# Designing an antibody Fv against a hemerythrin domain-containing protein

The target is a hemerythrin domain-containing protein from an Elusimicrobiota bacterium: MSTATEQLLKDHKMVRKILEGFRTDNPRFPEILKTLQRVVLGHAWFEDEFLLPALKARPLIFKPFWVEISQEHEDIAALLALLRKTKLQERNPVEARVLTLRSLLDTHFAKEEDALFPLAEKVISEEGLTRMAVAMERRKNEVREVSKT

The starting Fv, numbered sequentially along each chain: VH: EVQLLESGGGVVQPGGSLRLSCAASGFDINRSRMNWVRQAPGRGLEWVSAISSSGSRTYYADSVKGRFTISRDNSKNTLYLQMNSLRAEDTAVYYCAKQDFIITDDVFVESPLYWGQGTLVTVSS VL: DIVMTQSPLSLPVTPGEPASISCRSSQSLLNDGGYSSLDWYLQKPGQSPQLLIYLVSNRFSGVPDRFSGSGSGTDFTLKISRVEAEDVGVYYCMQNSDFTLTFGQGTRLEIK

A model of the two together, with the target as the first chain:
Amino acid sequence: MSTATEQLLKDHKMVRKILEGFRTDNPRFPEILKTLQRVVLGHAWFEDEFLLPALKARPLIFKPFWVEISQEHEDIAALLALLRKTKLQERNPVEARVLTLRSLLDTHFAKEEDALFPLAEKVISEEGLTRMAVAMERRKNEVREVSKT
Amino acid sequence: EVQLLESGGGVVQPGGSLRLSCAASGFDINRSRMNWVRQAPGRGLEWVSAISSSGSRTYYADSVKGRFTISRDNSKNTLYLQMNSLRAEDTAVYYCAKQDFIITDDVFVESPLYWGQGTLVTVSS
Amino acid sequence: DIVMTQSPLSLPVTPGEPASISCRSSQSLLNDGGYSSLDWYLQKPGQSPQLLIYLVSNRFSGVPDRFSGSGSGTDFTLKISRVEAEDVGVYYCMQNSDFTLTFGQGTRLEIK
Repeated sequence: MSTATEQLLKDHKMVRKILEGFRTDNPRFPEILKTLQRVVLGHAWFEDEFLLPALKARPLIFKPFWVEISQEHEDIAALLALLRKTKLQERNPVEARVLTLRSLLDTHFAKEEDALFPLAEKVISEEGLTRMAVAMERRKNEVREVSKT
Repeated sequence: EVQLLESGGGVVQPGGSLRLSCAASGFDINRSRMNWVRQAPGRGLEWVSAISSSGSRTYYADSVKGRFTISRDNSKNTLYLQMNSLRAEDTAVYYCAKQDFIITDDVFVESPLYWGQGTLVTVSS
Repeated sequence: DIVMTQSPLSLPVTPGEPASISCRSSQSLLNDGGYSSLDWYLQKPGQSPQLLIYLVSNRFSGVPDRFSGSGSGTDFTLKISRVEAEDVGVYYCMQNSDFTLTFGQGTRLEIK
């Protein structure tokens, strides 16, 4: 049974795979952008709602780290929203924003892999991370059930 | 193995400009918060500037704000400090420093753990 | 701006004797969890600074147990129980409680 950090790491691998096709010369670029936005913002939402609150309740938490994680979630969301509004015929702005998004996601995921997830695994028990994973999966299923109506 | 090598120091007149470089090896510069710290001759350490691991946030000491700009080039794995409107009090050895995490059962902190050897900047009239 | 003030600025010590260095911050370094973000660094002659103590009292890997740190809020102390020749250098306290770093003036430890 996988833990919450193992599931979040799987999300990183999925996003990296999606990014392989995320190029302005790909005719499926608009579809890939929609998929990327949904997966990335969903991933960030699970971190914000489950993982970060559990960690912030503990002492000895370095304040600039938390502020930067939260700001990076907001920056990623804003850039994805901006890309969704940008016309593909505006090629130079679109290409620049794609490169910026790739860099931001790469460094953000690296910070989570190098620090956030190891911290969670250190201070939250394996049972706690497994219960969190179950809660995250239940919430995913609730969202899917609503969309079927 | 983490290594940091500063370069670009020299002698410059007041009001002049200089660009410092810090070549990083043994890690990707885009995975760490990086700092510039300076040490005037016969004086103590003074923090100058930092850039977040994502590069999206930069921070400056009040003494250099508006005159210095921290930046990096990830493809060259290099940190920069652009210094403009230089003053005599900017004379110092400039170090770059990599912050890293210390994670134990009870502790999560980020501290400057790796330092270069420094490069000397002399501002003299 | 947080100001870090060290004393003494010069500390001659006979080998084998204890040493004590004080650091005071201009405002509290306490976080919401009651911990103070205060590090101690040593700069040996001709070398770059190296971390000794983080978060007031935690020895960094490889630091001998003769080094200890204590304090809270605004007042902090580094102690060396028995000074050895390799302990020569300049000791700095550093606050790390926000987006900026601030060093004390340094304490030069010398062998008499």

Every structure and outcome here is a computed prediction, not a lab measurement.

## Heavy CDR-H2

When heavy S52G and S54I are introduced into the starting design, predicted binding is weakened. Heavy S52 only grazes target E68, but S54 hydrogen-bonds to target E72, which an isoleucine side chain cannot do. That loss may matter, although the candidate has no reliable pose and the replacements cannot be judged separately.

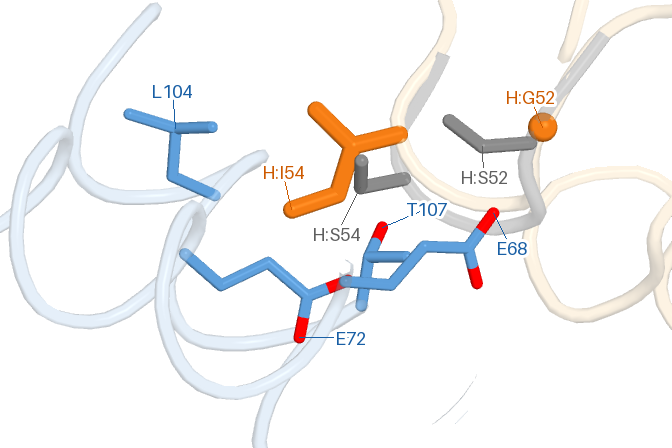
Heavy S52G and S54I near target E68 and E72, with old side chains gray, new ones orange and target residues blue. Throughout, dashed lines are the polar contacts of just the one model drawn; the text goes by what most predictions agree on, which may be fewer bonds.

Introduced alone, heavy S52I impairs predicted binding. It puts a branched hydrocarbon where a small serine sat beside target E68. The model cannot place this candidate with confidence, so contacts offer no explanation, and the starting design remains the current lead.

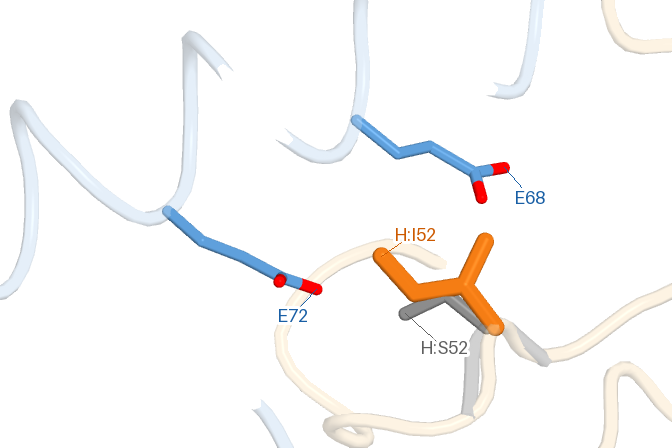
Heavy S52I near target E68 and E72.

## The light chain and the base of the contact surface

The candidate with light G33I and F99K should bind less avidly than the current lead. Light G33 brushes target P59, while F99 rests on target P64 and V67. No dependable pose emerges. Lysine seems a poor partner for that nonpolar patch, but losing glycine's flexibility could also hurt.

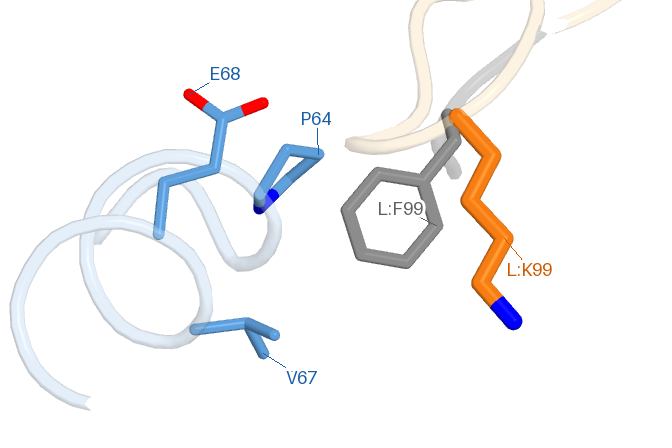
Light F99K, laid onto the earlier design's pose, with target P64, V67 and E68.

When heavy T104G and light S37A are introduced, predicted binding improves. Heavy position 104 skims target K122 before and after. Light S37 had no stable contact, whereas A37 lies against target F62, plausibly because a methyl suits an aromatic neighbor better than a hydroxyl does. Light N31 and L55 also reach that ring as heavy F108 and E110 leave it, and heavy N30 gains a backbone hydrogen bond to target T107. The pair carries forward, with credit undivided.

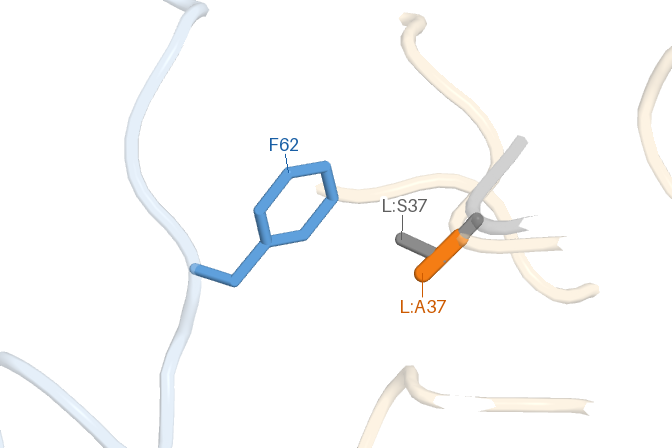
Light S37A beside target F62.

## Contacts across both chains

Together, heavy S54I, light A37P and light L55T sharply impair predicted binding, leaving no trustworthy pose. In the current lead, heavy S54 sits against target E72, and both light residues touch target F62. Proline constrains the backbone and threonine is shorter and more polar than leucine, so either could spoil the ring's seat. Heavy S54I is also a suspect, having now appeared in two losing candidates.

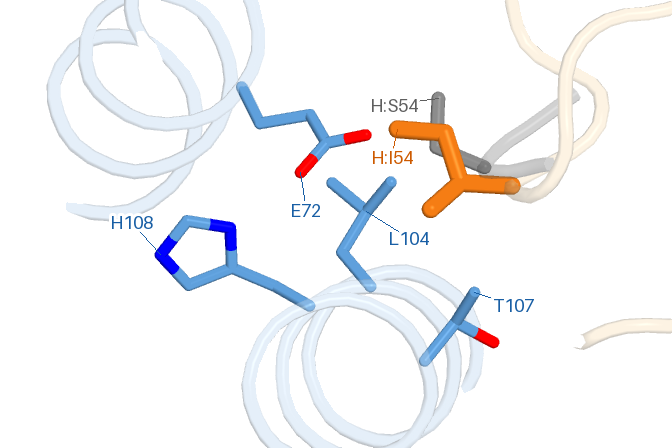
Heavy S54I near target E72, L104, T107 and H108.

The candidate with heavy R33E, heavy F108V and light L55F should bind far less avidly. Heavy R33 forms a salt bridge with target E68, which glutamate would repel. Valine shrinks the heavy F108 side chain that covers target F65 and L119, while light L55F adds bulk beside target F62. With the pose unresolved, any of these could be responsible.

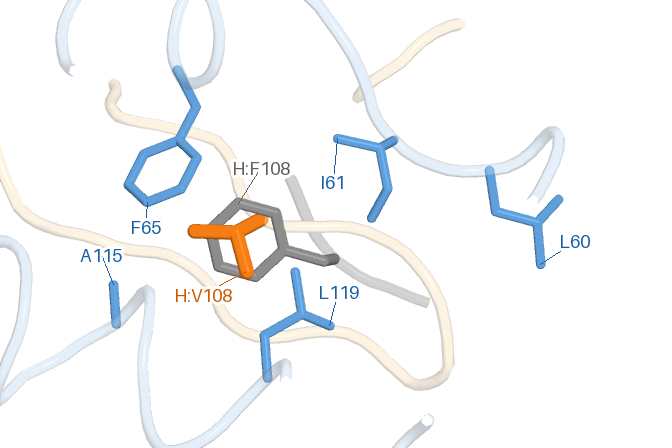
Heavy F108V with target L60, I61, F65, A115 and L119.

When light Y35H and D98A are introduced, predicted binding weakens greatly, and no convincing complex forms. Light Y35 leans on target P59, and D98 makes a salt bridge with target K63. A smaller, more polar ring and a missing charge are both plausible costs.

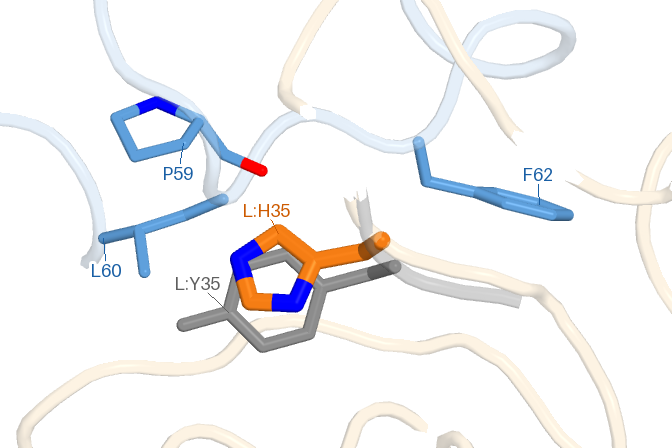
Light Y35H near target P59, L60 and F62.

## The heavy loops along the target's helices

On its own, heavy F101Y improves predicted binding and joins the current lead. This CDR-H3 tyrosine touches target F65 and A115 just as phenylalanine did, while heavy R57 lets go of target Q71. The hydroxyl may suit the polar rim of the patch, but no new contact accounts for the gain.

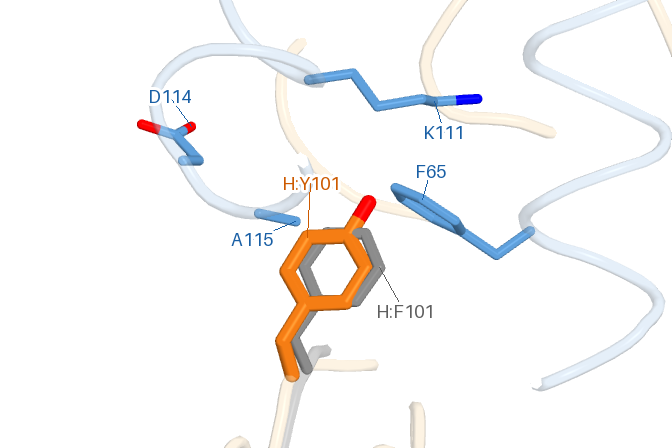
Heavy F101Y with target F65, K111, D114 and A115.

The candidate with heavy S52I and S56T should bind more avidly, and becomes the current lead. Heavy I52 now presses against target E68, probably using the glutamate's nonpolar stem. Heavy position 56 shifts from grazing target D75 to grazing L104. Heavy N30 settles on target T107 and heavy R57 pairs with target D75, though heavy D105 loses its salt bridge to target K122. Since S52I hurt earlier, its effect appears to depend on T56 or the intervening replacements.

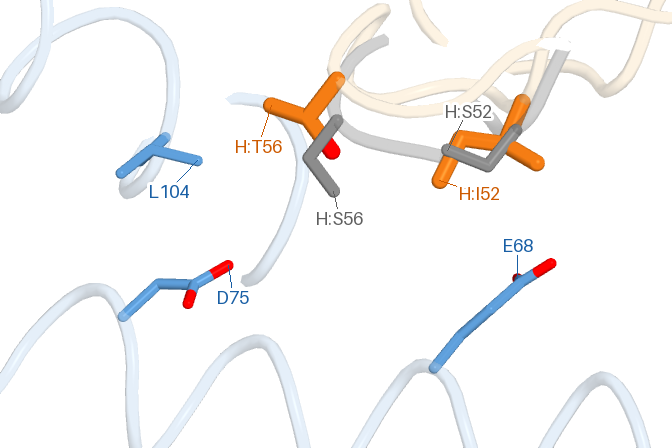
Heavy S52I and S56T with target E68, D75 and L104.

When heavy S54Y and light N96Y are introduced, predicted binding falls steeply. Unlike the barely engaged serine, heavy Y54 spreads over target T107, A110 and K111 and hydrogen-bonds to D114. But light Y96 loses the asparagine's contact with target F62, heavy F108 leaves that ring too, and heavy I103 leaves target L119. The added bulk may win local contacts at the expense of the overall fit.

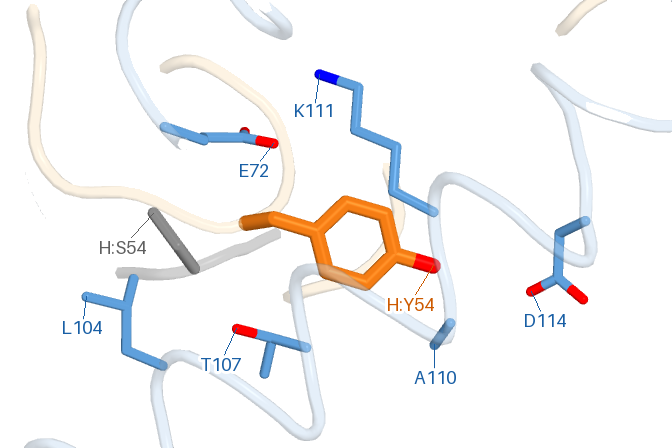
Heavy S54Y with target E72, T107, A110, K111 and D114.

Introduced alone, heavy R33T severely impairs predicted binding. Short, neutral threonine hardly reaches target E68, so the salt bridge disappears. Light F99 moves against E68, while light N31 and N96 lose their holds on target I61 and F62. Together with the earlier candidate containing R33E, this suggests that heavy position 33 needs a long, positive side chain.

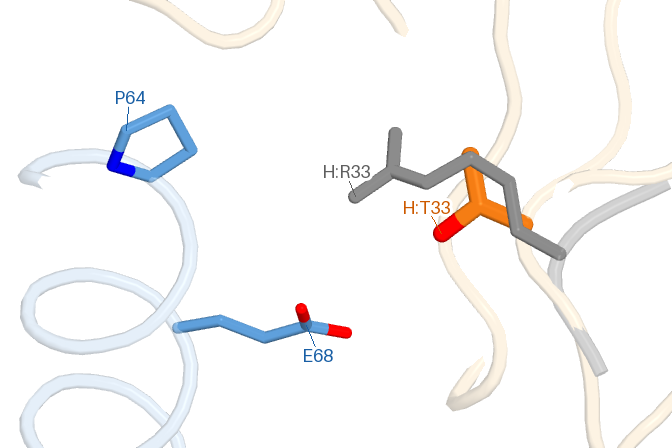
Heavy R33T near target P64 and E68.

## The edges of the interface

The candidate with heavy R57S and light N96S should bind more avidly and is carried forward. Neither serine holds a steady contact: heavy position 57 gives up target Q71 and the D75 salt bridge, and light position 96 gives up target F62. Heavy residues 108 to 110 also withdraw from that ring. In exchange, heavy F108 reaches target I61, and light N31 hydrogen-bonds to the backbone of target P59 and L60. Smaller side chains may let this target loop settle more comfortably.

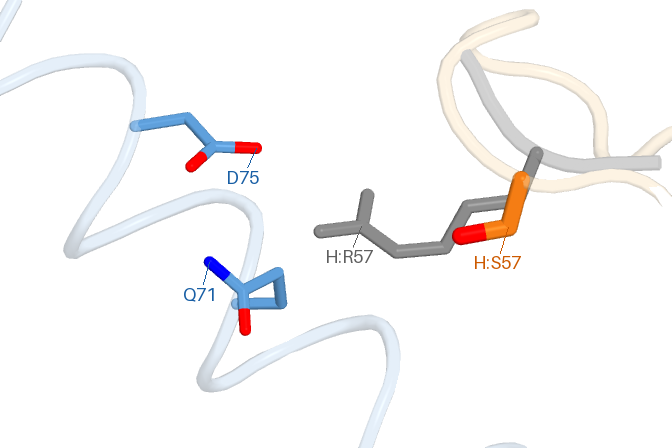
Heavy R57S near target Q71 and D75.

When heavy N30T and light D32W are introduced, predicted binding is much weaker and the pose becomes uncertain. Heavy N30 hydrogen-bonds to target D106, which shorter threonine may not reach. Light D32 just brushes target P59, and tryptophan could crowd that loop while removing a negative charge near its basic residues.

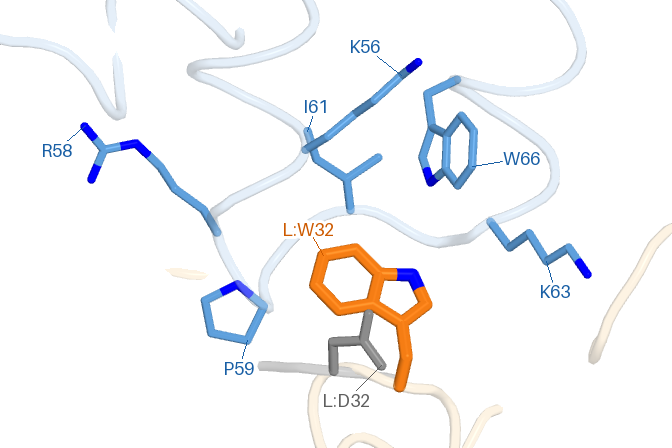
Light D32W with target K56, R58, P59, I61, K63 and W66.

Together, heavy D28A, S57R and P112I improve predicted binding, giving a new current lead. Heavy positions 28 and 112 make no lasting target contact before or after, and the restored arginine only skims target V67, E68 and Q71. Heavy S54 and Y59 gain hydrogen bonds to target E72 and E68, respectively, while heavy N30 loses its bond to target D106. The benefit looks indirect, perhaps a change in loop shape, and cannot be assigned to one replacement.

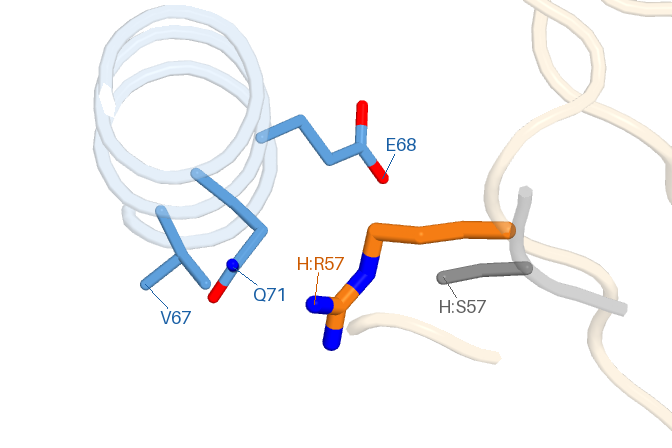
Heavy S57R near target V67, E68 and Q71.

## Where CDR-L3 meets CDR-H2

The candidate with heavy Y59R and light F99V should bind far less avidly. Heavy R59 drops the tyrosine's hydrogen bond to target E68 and merely grazes Q71. Light V99 keeps target V67 but is apparently too small to cover K63 and P64. Heavy R57 and D105 regain their salt bridges, yet these fail to compensate, and the bond from heavy S54 to target E72 is lost too.

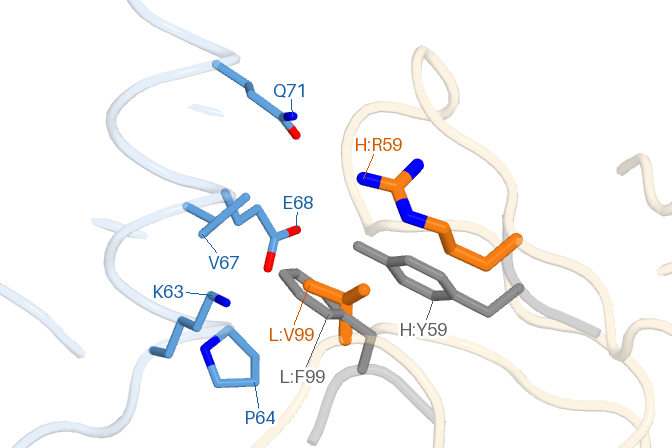
Light F99V and heavy Y59R with target K63, P64, V67, E68 and Q71.

When light F99Y alone is introduced, predicted binding weakens drastically. The ring stays on target P64 and V67 but leaves K63. Heavy R57 moves onto target Q71, while heavy S54 and Y59 lose their hydrogen bonds to the target's glutamates. Accommodating a single hydroxyl seems to disturb the neighboring heavy loop.

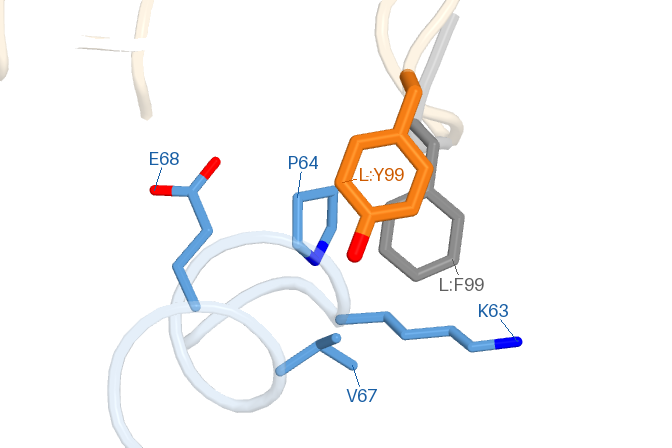
Light F99Y with target K63, P64, V67 and E68.

## What this target wants

The best design keeps heavy D28A, S52I, S56T, F101Y, T104G and P112I, plus light S37A and N96S, and is predicted to bind far better than the start, with a confident interface: VH: EVQLLESGGGVVQPGGSLRLSCAASGFAINRSRMNWVRQAPGRGLEWVSAIISSGTRTYYADSVKGRFTISRDNSKNTLYLQMNSLRAEDTAVYYCAKQDYIIGDDVFVESILYWGQGTLVTVSS VL: DIVMTQSPLSLPVTPGEPASISCRSSQSLLNDGGYSALDWYLQKPGQSPQLLIYLVSNRFSGVPDRFSGSGSGTDFTLKISRVEAEDVGVYYCMQSSDFTLTFGQGTRLEIK

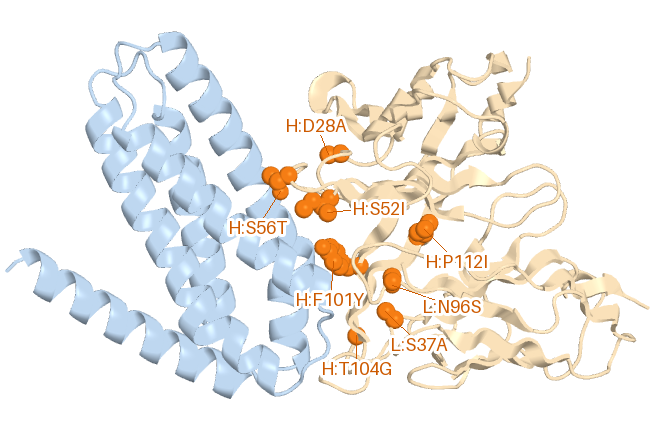
The final complex, with the target pale blue, the binder pale orange and side chains that differ from the start as orange spheres.

The predictions favor nonpolar coverage of the target's L60 to F62 loop and the helical surface around F65, A115 and L119. Heavy Y101, I103 and F108 supply rings and branched side chains there. Light Y35, A37 and L55 surround target F62, while light N31 offers a small amide to the loop's backbone. Over target P64 and V67, light position 99 does best as phenylalanine.

The target's acidic residues call for positive charges and hydrogen-bond donors. Heavy R33 on target E68 has the clearest support, flanked by heavy Y59 and, in this background, I52. Small, polar heavy S54 meets target E72, and heavy R31 pairs with target D114. Elsewhere, heavy D106 complements target R58.

The predictions argue against removing the charge at heavy 33 or adding a hydroxyl at light 99. Less certainly, because those replacements came in groups, they discourage bulk at heavy 54 or light 32 and 96, and smaller side chains at heavy 108 or light 35. Peripheral salt bridges to target D75 and K122 appear expendable, and are not worth gaining at the cost of the central fit.